# Design review: a nanobody against transcription-repair coupling factor

## The sequences and the site

The target, a transcription-repair coupling factor from the PVC group (possibly a single domain of it): MIYHTAYFWLKPSLSKEELLGFEKSLQSLQEISLVKSGSYGPPASTLKRSVIEDSYSYANLLIFDDIENQNKYQDDPTHNTFINQHQDKWDKVQVFDFDTLLSQ

The starting nanobody: QVQLVESGGGLVQAGGSLRLSCAASRRIIDNYQMAWFRQAPGKEREFVAKIMYKSDKTTYGDSVKGRFTISRDNAEYLVYLQMDSLKPEDTAVYYCAAGDPYSPFRSPDEVDYWGQGTQVTVSS

Both chains are numbered sequentially, so nanobody positions do not follow Kabat or IMGT conventions. None of these binders has been made or assayed, and all structures and binding outcomes are computed.

The site combines a helical stretch of the target, including D75, H79, N80, I83, N84 and Q87, with its loop residue W90 and strand residues F8, D91 and V93. The binder's CDR2 lies along the helical part. K54 forms a salt bridge with target D75, Y53 and K54 rest against N80, M52 covers I83, N84 and Q87, and S55 and K57 hydrogen-bond to N84.

In the binder's CDR3, Y102 sits in a pocket lined by target F8, H79, I83, W90 and V93. Beside it, P101 touches target I83, and P104 touches W90 and D91. Target Q87 takes hydrogen bonds from binder Q33 in CDR1, from K50, and from the backbone of P101 and S103.

Every edit below is to the binder. Each trial is made on, and compared with, the parent, meaning the best design up to that point.

## The pocket around W90 and the contacts with Q87

Trial 1 combines P101->L with Y102->I, and predicted affinity falls sharply. In the parent, the proline lies against target I83 and bonds through its backbone to Q87, while the tyrosine fills the pocket and hydrogen-bonds to H79 and the W90 backbone. The variant cannot be placed reliably, so its contacts are unknown. Losing proline's backbone constraint and losing the aromatic ring are both plausible costs.

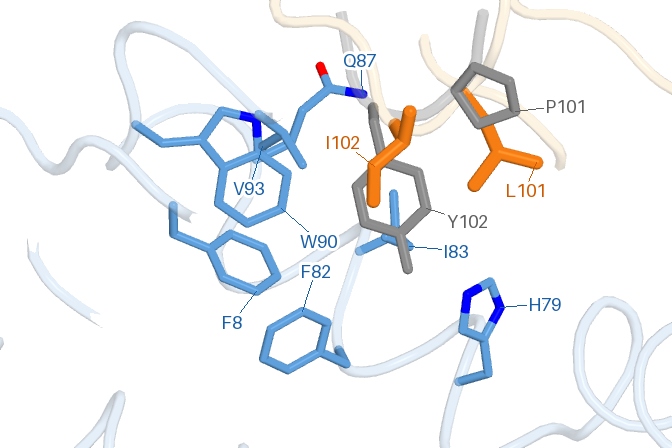
P101->L and Y102->I near target F8, H79, I83, Q87 and W90, with old side chains in gray, new ones in orange and target residues in blue. Each close-up shows one of several predicted models, with close polar atoms joined by dashes; the text follows the consensus of the predictions, so the two can differ.

Trial 2, K50->H with Y53->Q, is far inferior by the score. The edits replace the lysine that hydrogen-bonds to target Q87 and the ring that rests on N80, and no dependable binding geometry emerges. Histidine is shorter than lysine and may not reach Q87, though either edit could be responsible.

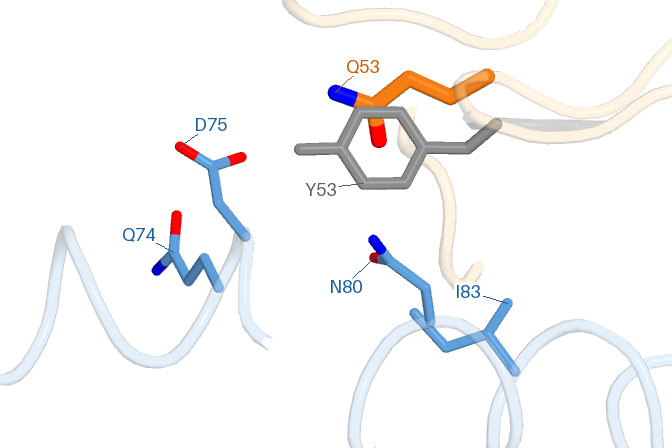
Y53->Q beside target Q74, D75, N80 and I83.

With Y53->V and Y102->H in trial 3, predicted affinity falls. Valine offers target N80 less surface than tyrosine does, and histidine brings a smaller, more polar ring to a largely hydrophobic pocket. The modelled placement is uncertain, so these remain chemical guesses.

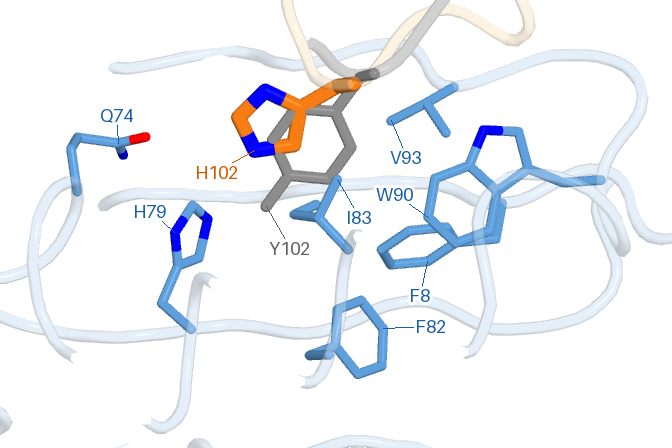
Y102->H among target F8, H79, F82, I83, W90 and V93.

Trial 4 makes K50->Q and P101->G, giving a steep fall in predicted affinity. Both original residues hydrogen-bond to target Q87, and the proline also covers I83. Glutamine has less reach than lysine, and glycine may loosen the loop that presents Y102. The resulting complex is too uncertain to test either idea.

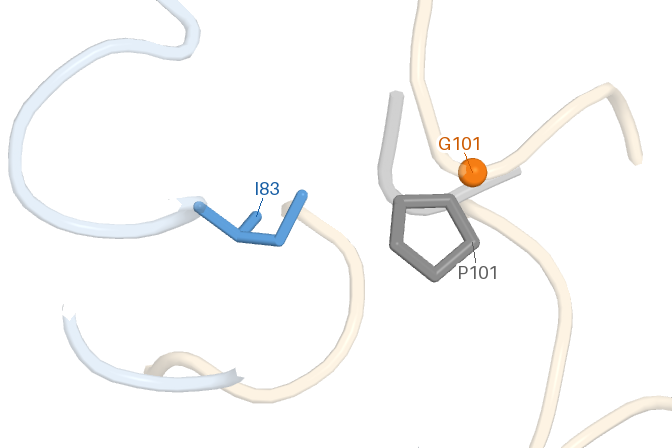
P101->G next to target I83.

K57->N and Y102->W, in trial 5, yield a design inferior by the score. The tryptophan keeps the pocket contacts and the backbone bond to target W90, and it reaches F82, but the hydrogen bond to H79 disappears. The shorter N57 only grazes target N84, whose backbone the lysine bonds to. The extra hydrophobic contact apparently does not make up for the lost polar ones.

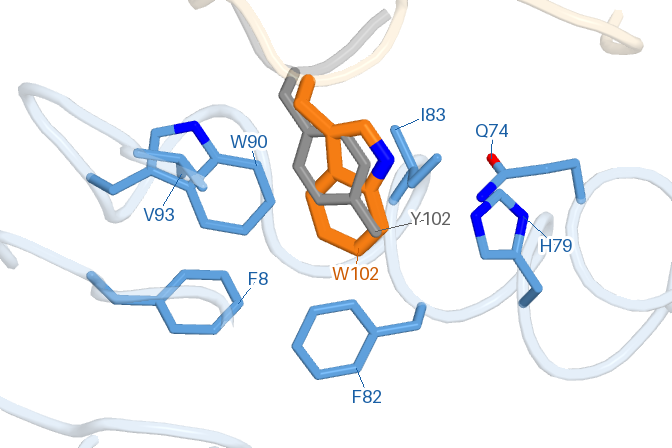
Y102->W with target F8, H79, F82, I83, W90 and V93.

Trial 6 pairs S55->N with Y102->L and leaves predicted affinity about level. N55 rests against target N84 without the serine's hydrogen bond. L102 gives up target F8 and H79 but holds I83, W90, V93 and the backbone bond to W90. This suggests that a well-shaped aliphatic side chain can serve in the pocket, at least alongside N55. The starting design remains the parent.

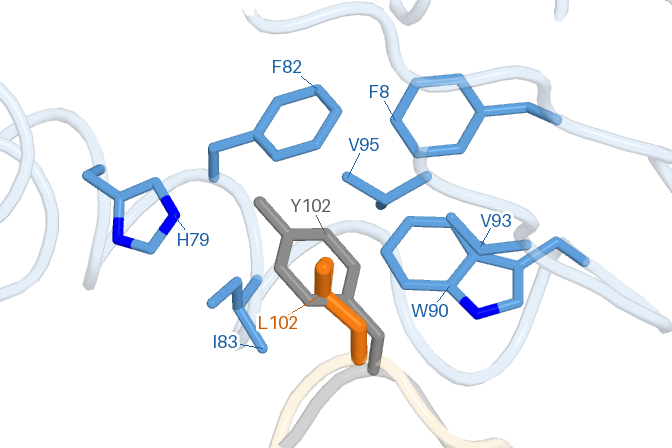
Y102->L among target F8, H79, I83, W90 and V93.

## CDR2 along the helical face, CDR3 near W90 and D91

Trial 7 introduces Y53->R and K54->H, and predicted affinity rises. Where the tyrosine simply leans on target N80, R53 hydrogen-bonds to it, bonds to the Q74 backbone and forms a salt bridge with D75. H54 gives up the lysine's salt bridge with D75 and hydrogen-bonds to N80.

The positive charge facing D75 thus moves over by one position. Arginine's long side chain, tipped with several hydrogen-bond donors, seems well matched to this acidic, polar patch, although the gain belongs to the pair of edits. Both are carried forward in the new parent.

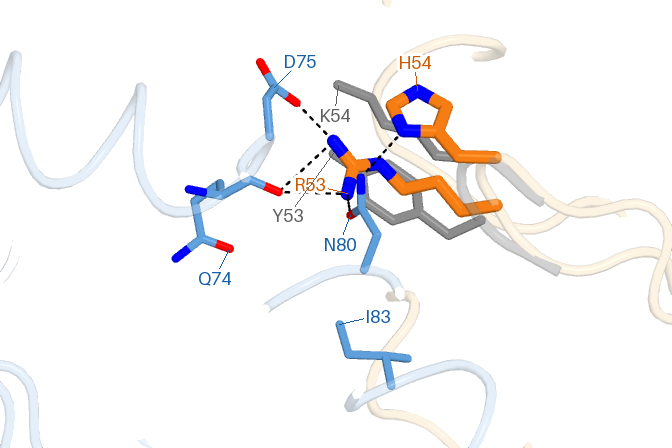
Y53->R and K54->H facing target Q74, D75, N80 and I83.

In trial 8, S103->A with F105->L is superior by the score. Position 103 bonds to target Q87 through its backbone, which alanine does as well as serine, and neither residue at 105 makes lasting contact with the target. The contacts do not explain the gain; an effect on the shape of CDR3 is one possibility. The parent now includes A103 and L105.

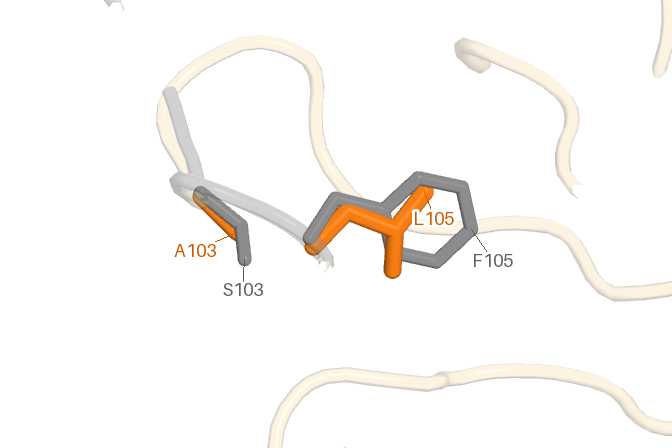
S103->A and F105->L, with no target residue near enough to be drawn.

Predicted affinity falls a long way in trial 9, which makes M52->N and S55->L. The methionine spans target I83, N84 and Q87, whereas the asparagine only hydrogen-bonds to N84. L55 presses against N84, which the serine merely brushes in this parent. Binder H54 and K57 gain contact with target N80 and N84 respectively, but in CDR3, P101 loses I83 and Y102 loses its side-chain contact with W90. The CDR2 edits appear to disturb how the whole binder is seated.

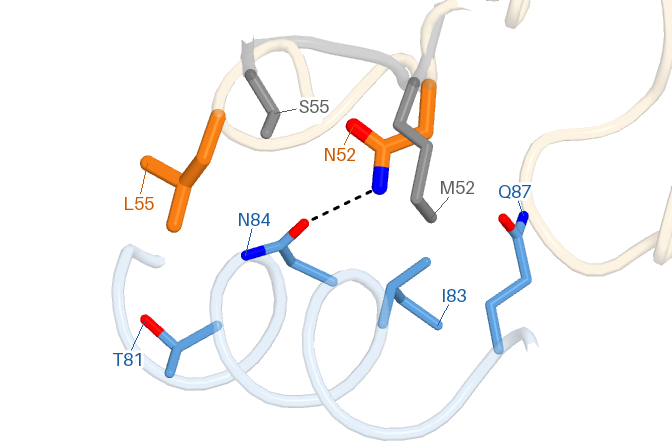
M52->N and S55->L near target T81, I83, N84 and Q87.

Trial 10 tries S55->K and P104->L, and the result is much inferior by the score. In this parent both positions touch the target only lightly, S55 at N84 and P104 at Q87, W90 and D91. The variant has no trustworthy placement. The larger side chains may crowd the interface, or the proline may be needed to shape the loop.

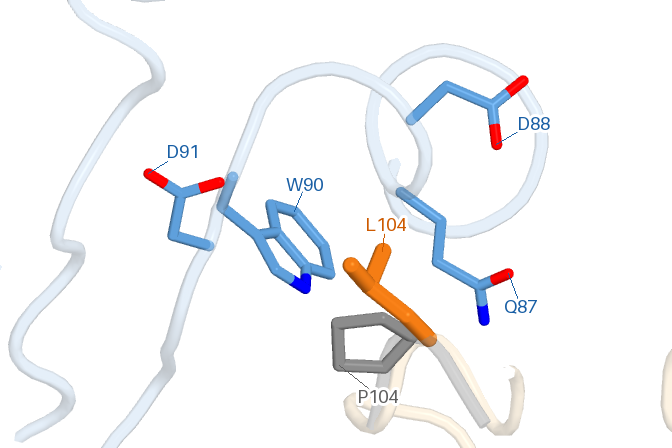
P104->L near target Q87, D88, W90 and D91.

For Y102->V with P104->V, trial 11, predicted affinity falls. V104 sits more closely against target W90 and D91 than the proline does. V102, however, retains only target I83 and the backbone bond to W90. Valine is probably too short for the pocket, where the leucine of trial 6 still reaches the W90 side chain and V93.

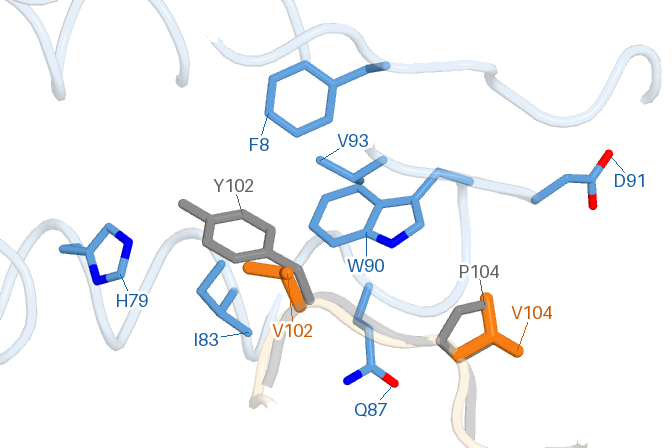
Y102->V and P104->V with target F8, H79, I83, W90, D91 and V93.

Trial 12 brings M52->P and Y102->E, with a large fall in predicted affinity. Both original side chains lie against target I83, and the edited binder finds no convincing position. Glutamate would put a charge into the hydrophobic pocket, while proline could distort CDR2 and lacks methionine's reach. Either might be enough.

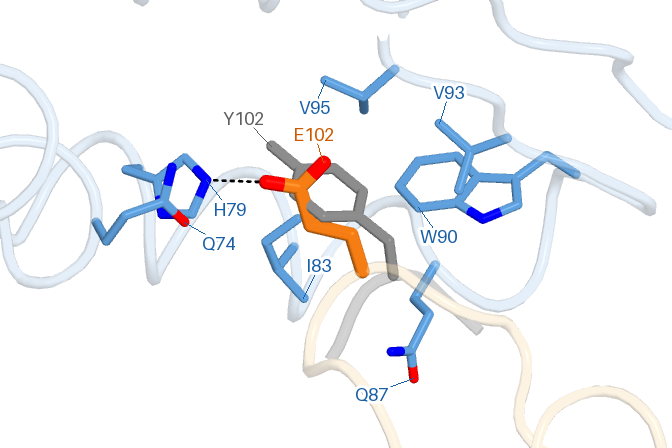
Y102->E among target H79, I83, Q87, W90 and V93.

With G99->A and A103->H in trial 13, predicted affinity rises. Position 99 stays out of regular contact with the target, and H103 keeps the same backbone bond to Q87. The difference appears at binder R106, which is not edited. It now forms a salt bridge with target D91 and a hydrogen bond to the W90 backbone, while also coming close to the like charge of K11.

The edits may settle CDR3 into a shape that brings this arginine to the target, with the new attractions outweighing the repulsion. Their separate roles are unknown, and both pass into the parent.

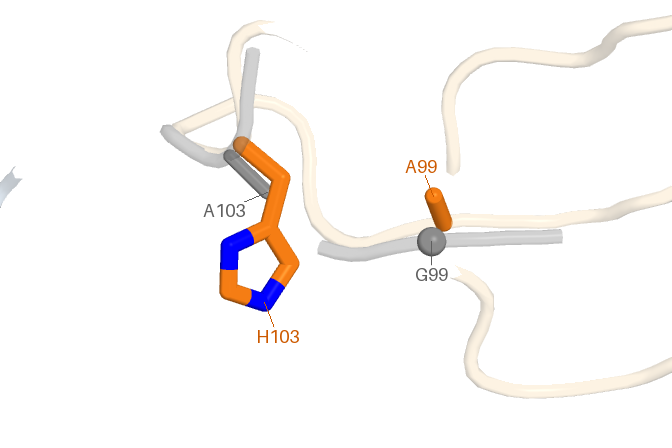
G99->A and A103->H, with no target residue close enough to appear.

## The D75 patch, the I83 and N84 surface, and CDR3

Trial 14, R53->N with P104->I, proves far inferior by the score. N53 loses the arginine's bonds to target Q74, D75 and N80, and bonds to N84 through its backbone instead. I104 only skims target K11, Q87 and W90, where the proline sits against W90.

Other contacts shift too. Binder H54 gains contact with target N80, M52 leaves I83, and R106 moves away from K11 and trades its backbone partner from W90 to D91. Losing the D75 salt bridge is a likely cost, but both loops are affected.

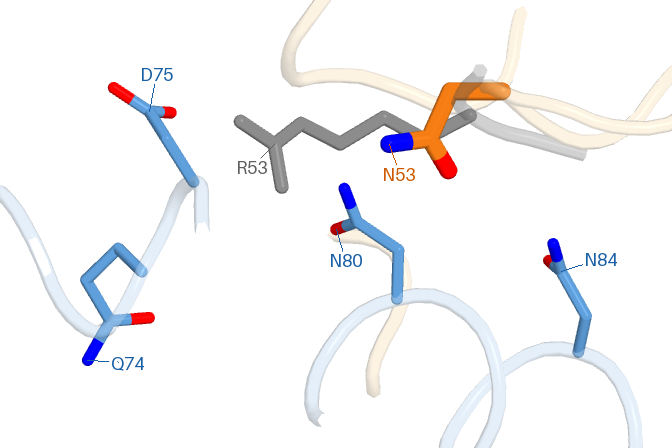
R53->N near target Q74, D75, N80 and N84.

K50->L and P104->L make up trial 15, and predicted affinity falls heavily. Leucine cannot supply the lysine's hydrogen bond to target Q87, and the proline that rests on W90 is gone as well. The complex is again modelled too uncertainly to read. That is true of every variant at position 50, though each also carries a second edit.

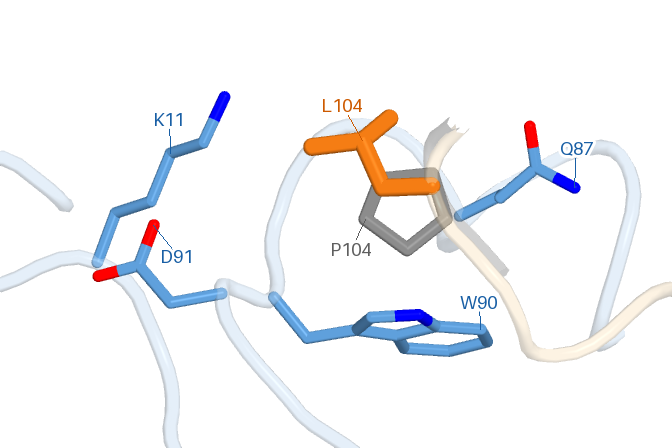
P104->L beside target K11, Q87, W90 and D91.

In trial 16, M52->I and R53->V bring a large fall in predicted affinity. I52 makes only glancing contact with target I83, N84 and Q87, and V53 keeps none of the arginine's bonds. Binder H54 gains contact with target N80, but H103 loses its backbone bond to Q87. Hydrophobicity alone seems insufficient at position 52, where methionine's flexible, unbranched chain may fit better.

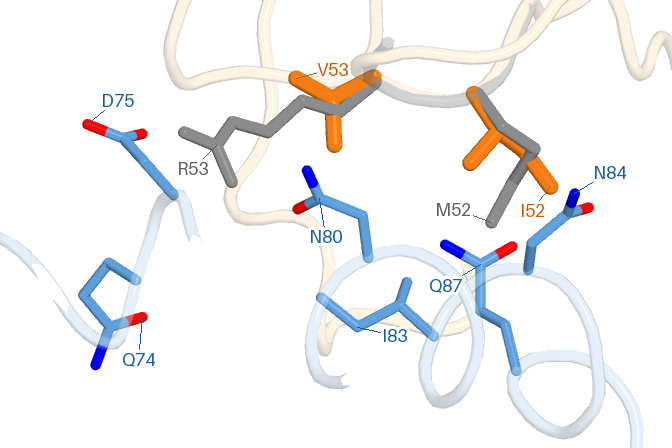
M52->I and R53->V along target Q74, D75, N80, I83, N84 and Q87.

Trial 17 edits R53->Q and K57->Y, producing a design markedly inferior by the score. Q53 just brushes target Q74 and N80 and makes no salt bridge with D75. Y57 lies against target N84 without the lysine's bond to its backbone. Binder S55 regains a hydrogen bond to N84, while M52 loses I83. As in trial 14, a neutral amide does not reproduce the arginine's contacts, which suggests that charge and reach both matter.

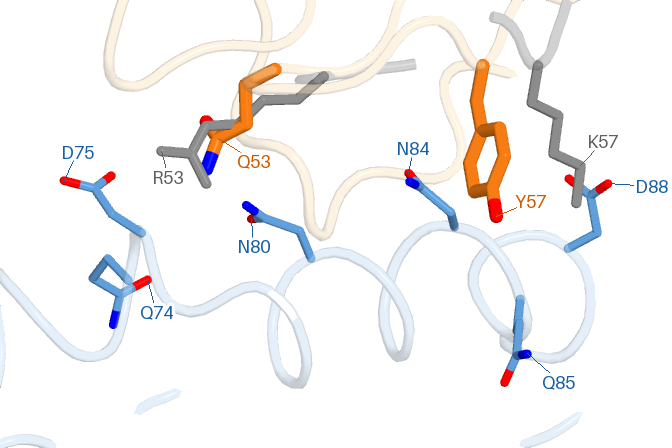
R53->Q and K57->Y near target Q74, D75, N80, N84 and D88.

Predicted affinity falls steeply with Y102->N and H103->F in trial 18. The edits remove the ring that fills the pocket and alter the neighbor whose backbone bonds to target Q87. No reliable arrangement results. A small polar amide is probably a poor partner for target F8, W90 and V93, but the phenylalanine may also contribute.

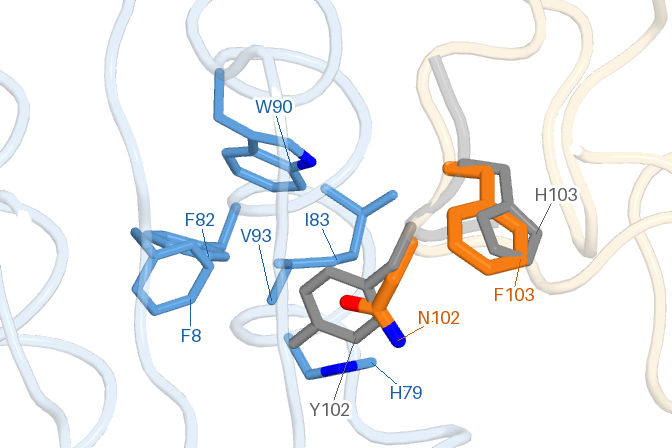
Y102->N and H103->F with target F8, H79, I83, W90 and V93.

Trial 19 makes Q33->S and S55->H, and is inferior by the score by a wide margin. S33 loses the glutamine's hydrogen bond to target Q87, presumably for lack of reach. H55 rests against target N84, and binder M52 loses its contact there. Binder H54 gains a hydrogen bond to target D75 and contact with N80, and K57 gains contact with N84. These additions evidently do not offset the losses.

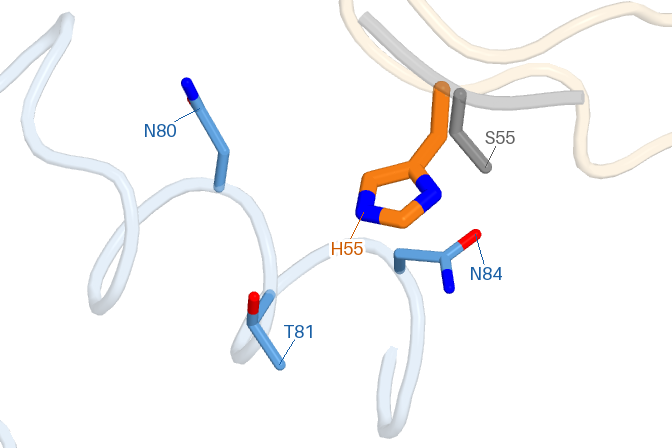
S55->H beside target N80, T81 and N84.

## The resulting complex

The best design overall comes from trial 13. Relative to the start it carries Y53->R, K54->H, G99->A, S103->H and F105->L. It is far superior to the start by the score, and its interface is modelled with confidence.

Its sequence: QVQLVESGGGLVQAGGSLRLSCAASRRIIDNYQMAWFRQAPGKEREFVAKIMRHSDKTTYGDSVKGRFTISRDNAEYLVYLQMDSLKPEDTAVYYCAAADPYHPLRSPDEVDYWGQGTQVTVSS

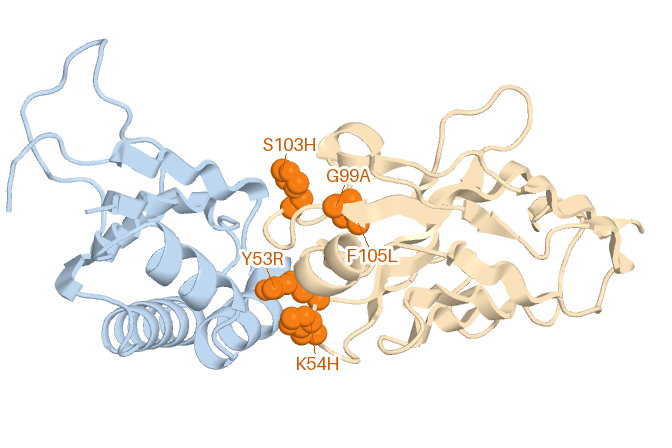
The whole final complex, with the target in pale blue, the binder in pale orange and the side chains that differ from the start as orange spheres.

## What this target wants from a binder

Every trial changes two residues, so the preferences at single positions are inferences.

The predictions favor a sizeable, mostly hydrophobic side chain at binder position 102, in the pocket formed by target F8, H79, I83, W90 and V93. Tyrosine fills it and hydrogen-bonds to H79, and leucine is tolerated in one pairing. Designs with tryptophan, beta-branched residues, histidine, asparagine or glutamate there all fare worse.

Along the helical face, they favor a long, positively charged side chain at binder position 53, with arginine reaching target D75 and the Q74 backbone, and H54 alongside at N80. Binder M52 covers target I83, N84 and Q87, and K57 reaches the N84 backbone. Position 55 is best kept small, since leucine, lysine and histidine each accompany a large predicted loss.

Target Q87 calls for long polar side chains, supplied by binder Q33 and K50, together with backbone bonds from positions 101 and 103. The prolines at binder 101 and 104 are worth keeping, as every design that replaces one scores lower. The predicted gains in CDR3 come from edits at 99, 103 and 105, whose side chains make no direct contact, and the pair A99 and H103 goes with R106 reaching target D91.

Above all, the predictions argue against putting a charge or a small polar group in the pocket, removing the positive charge facing D75, or giving up the hydrogen bonds around Q87.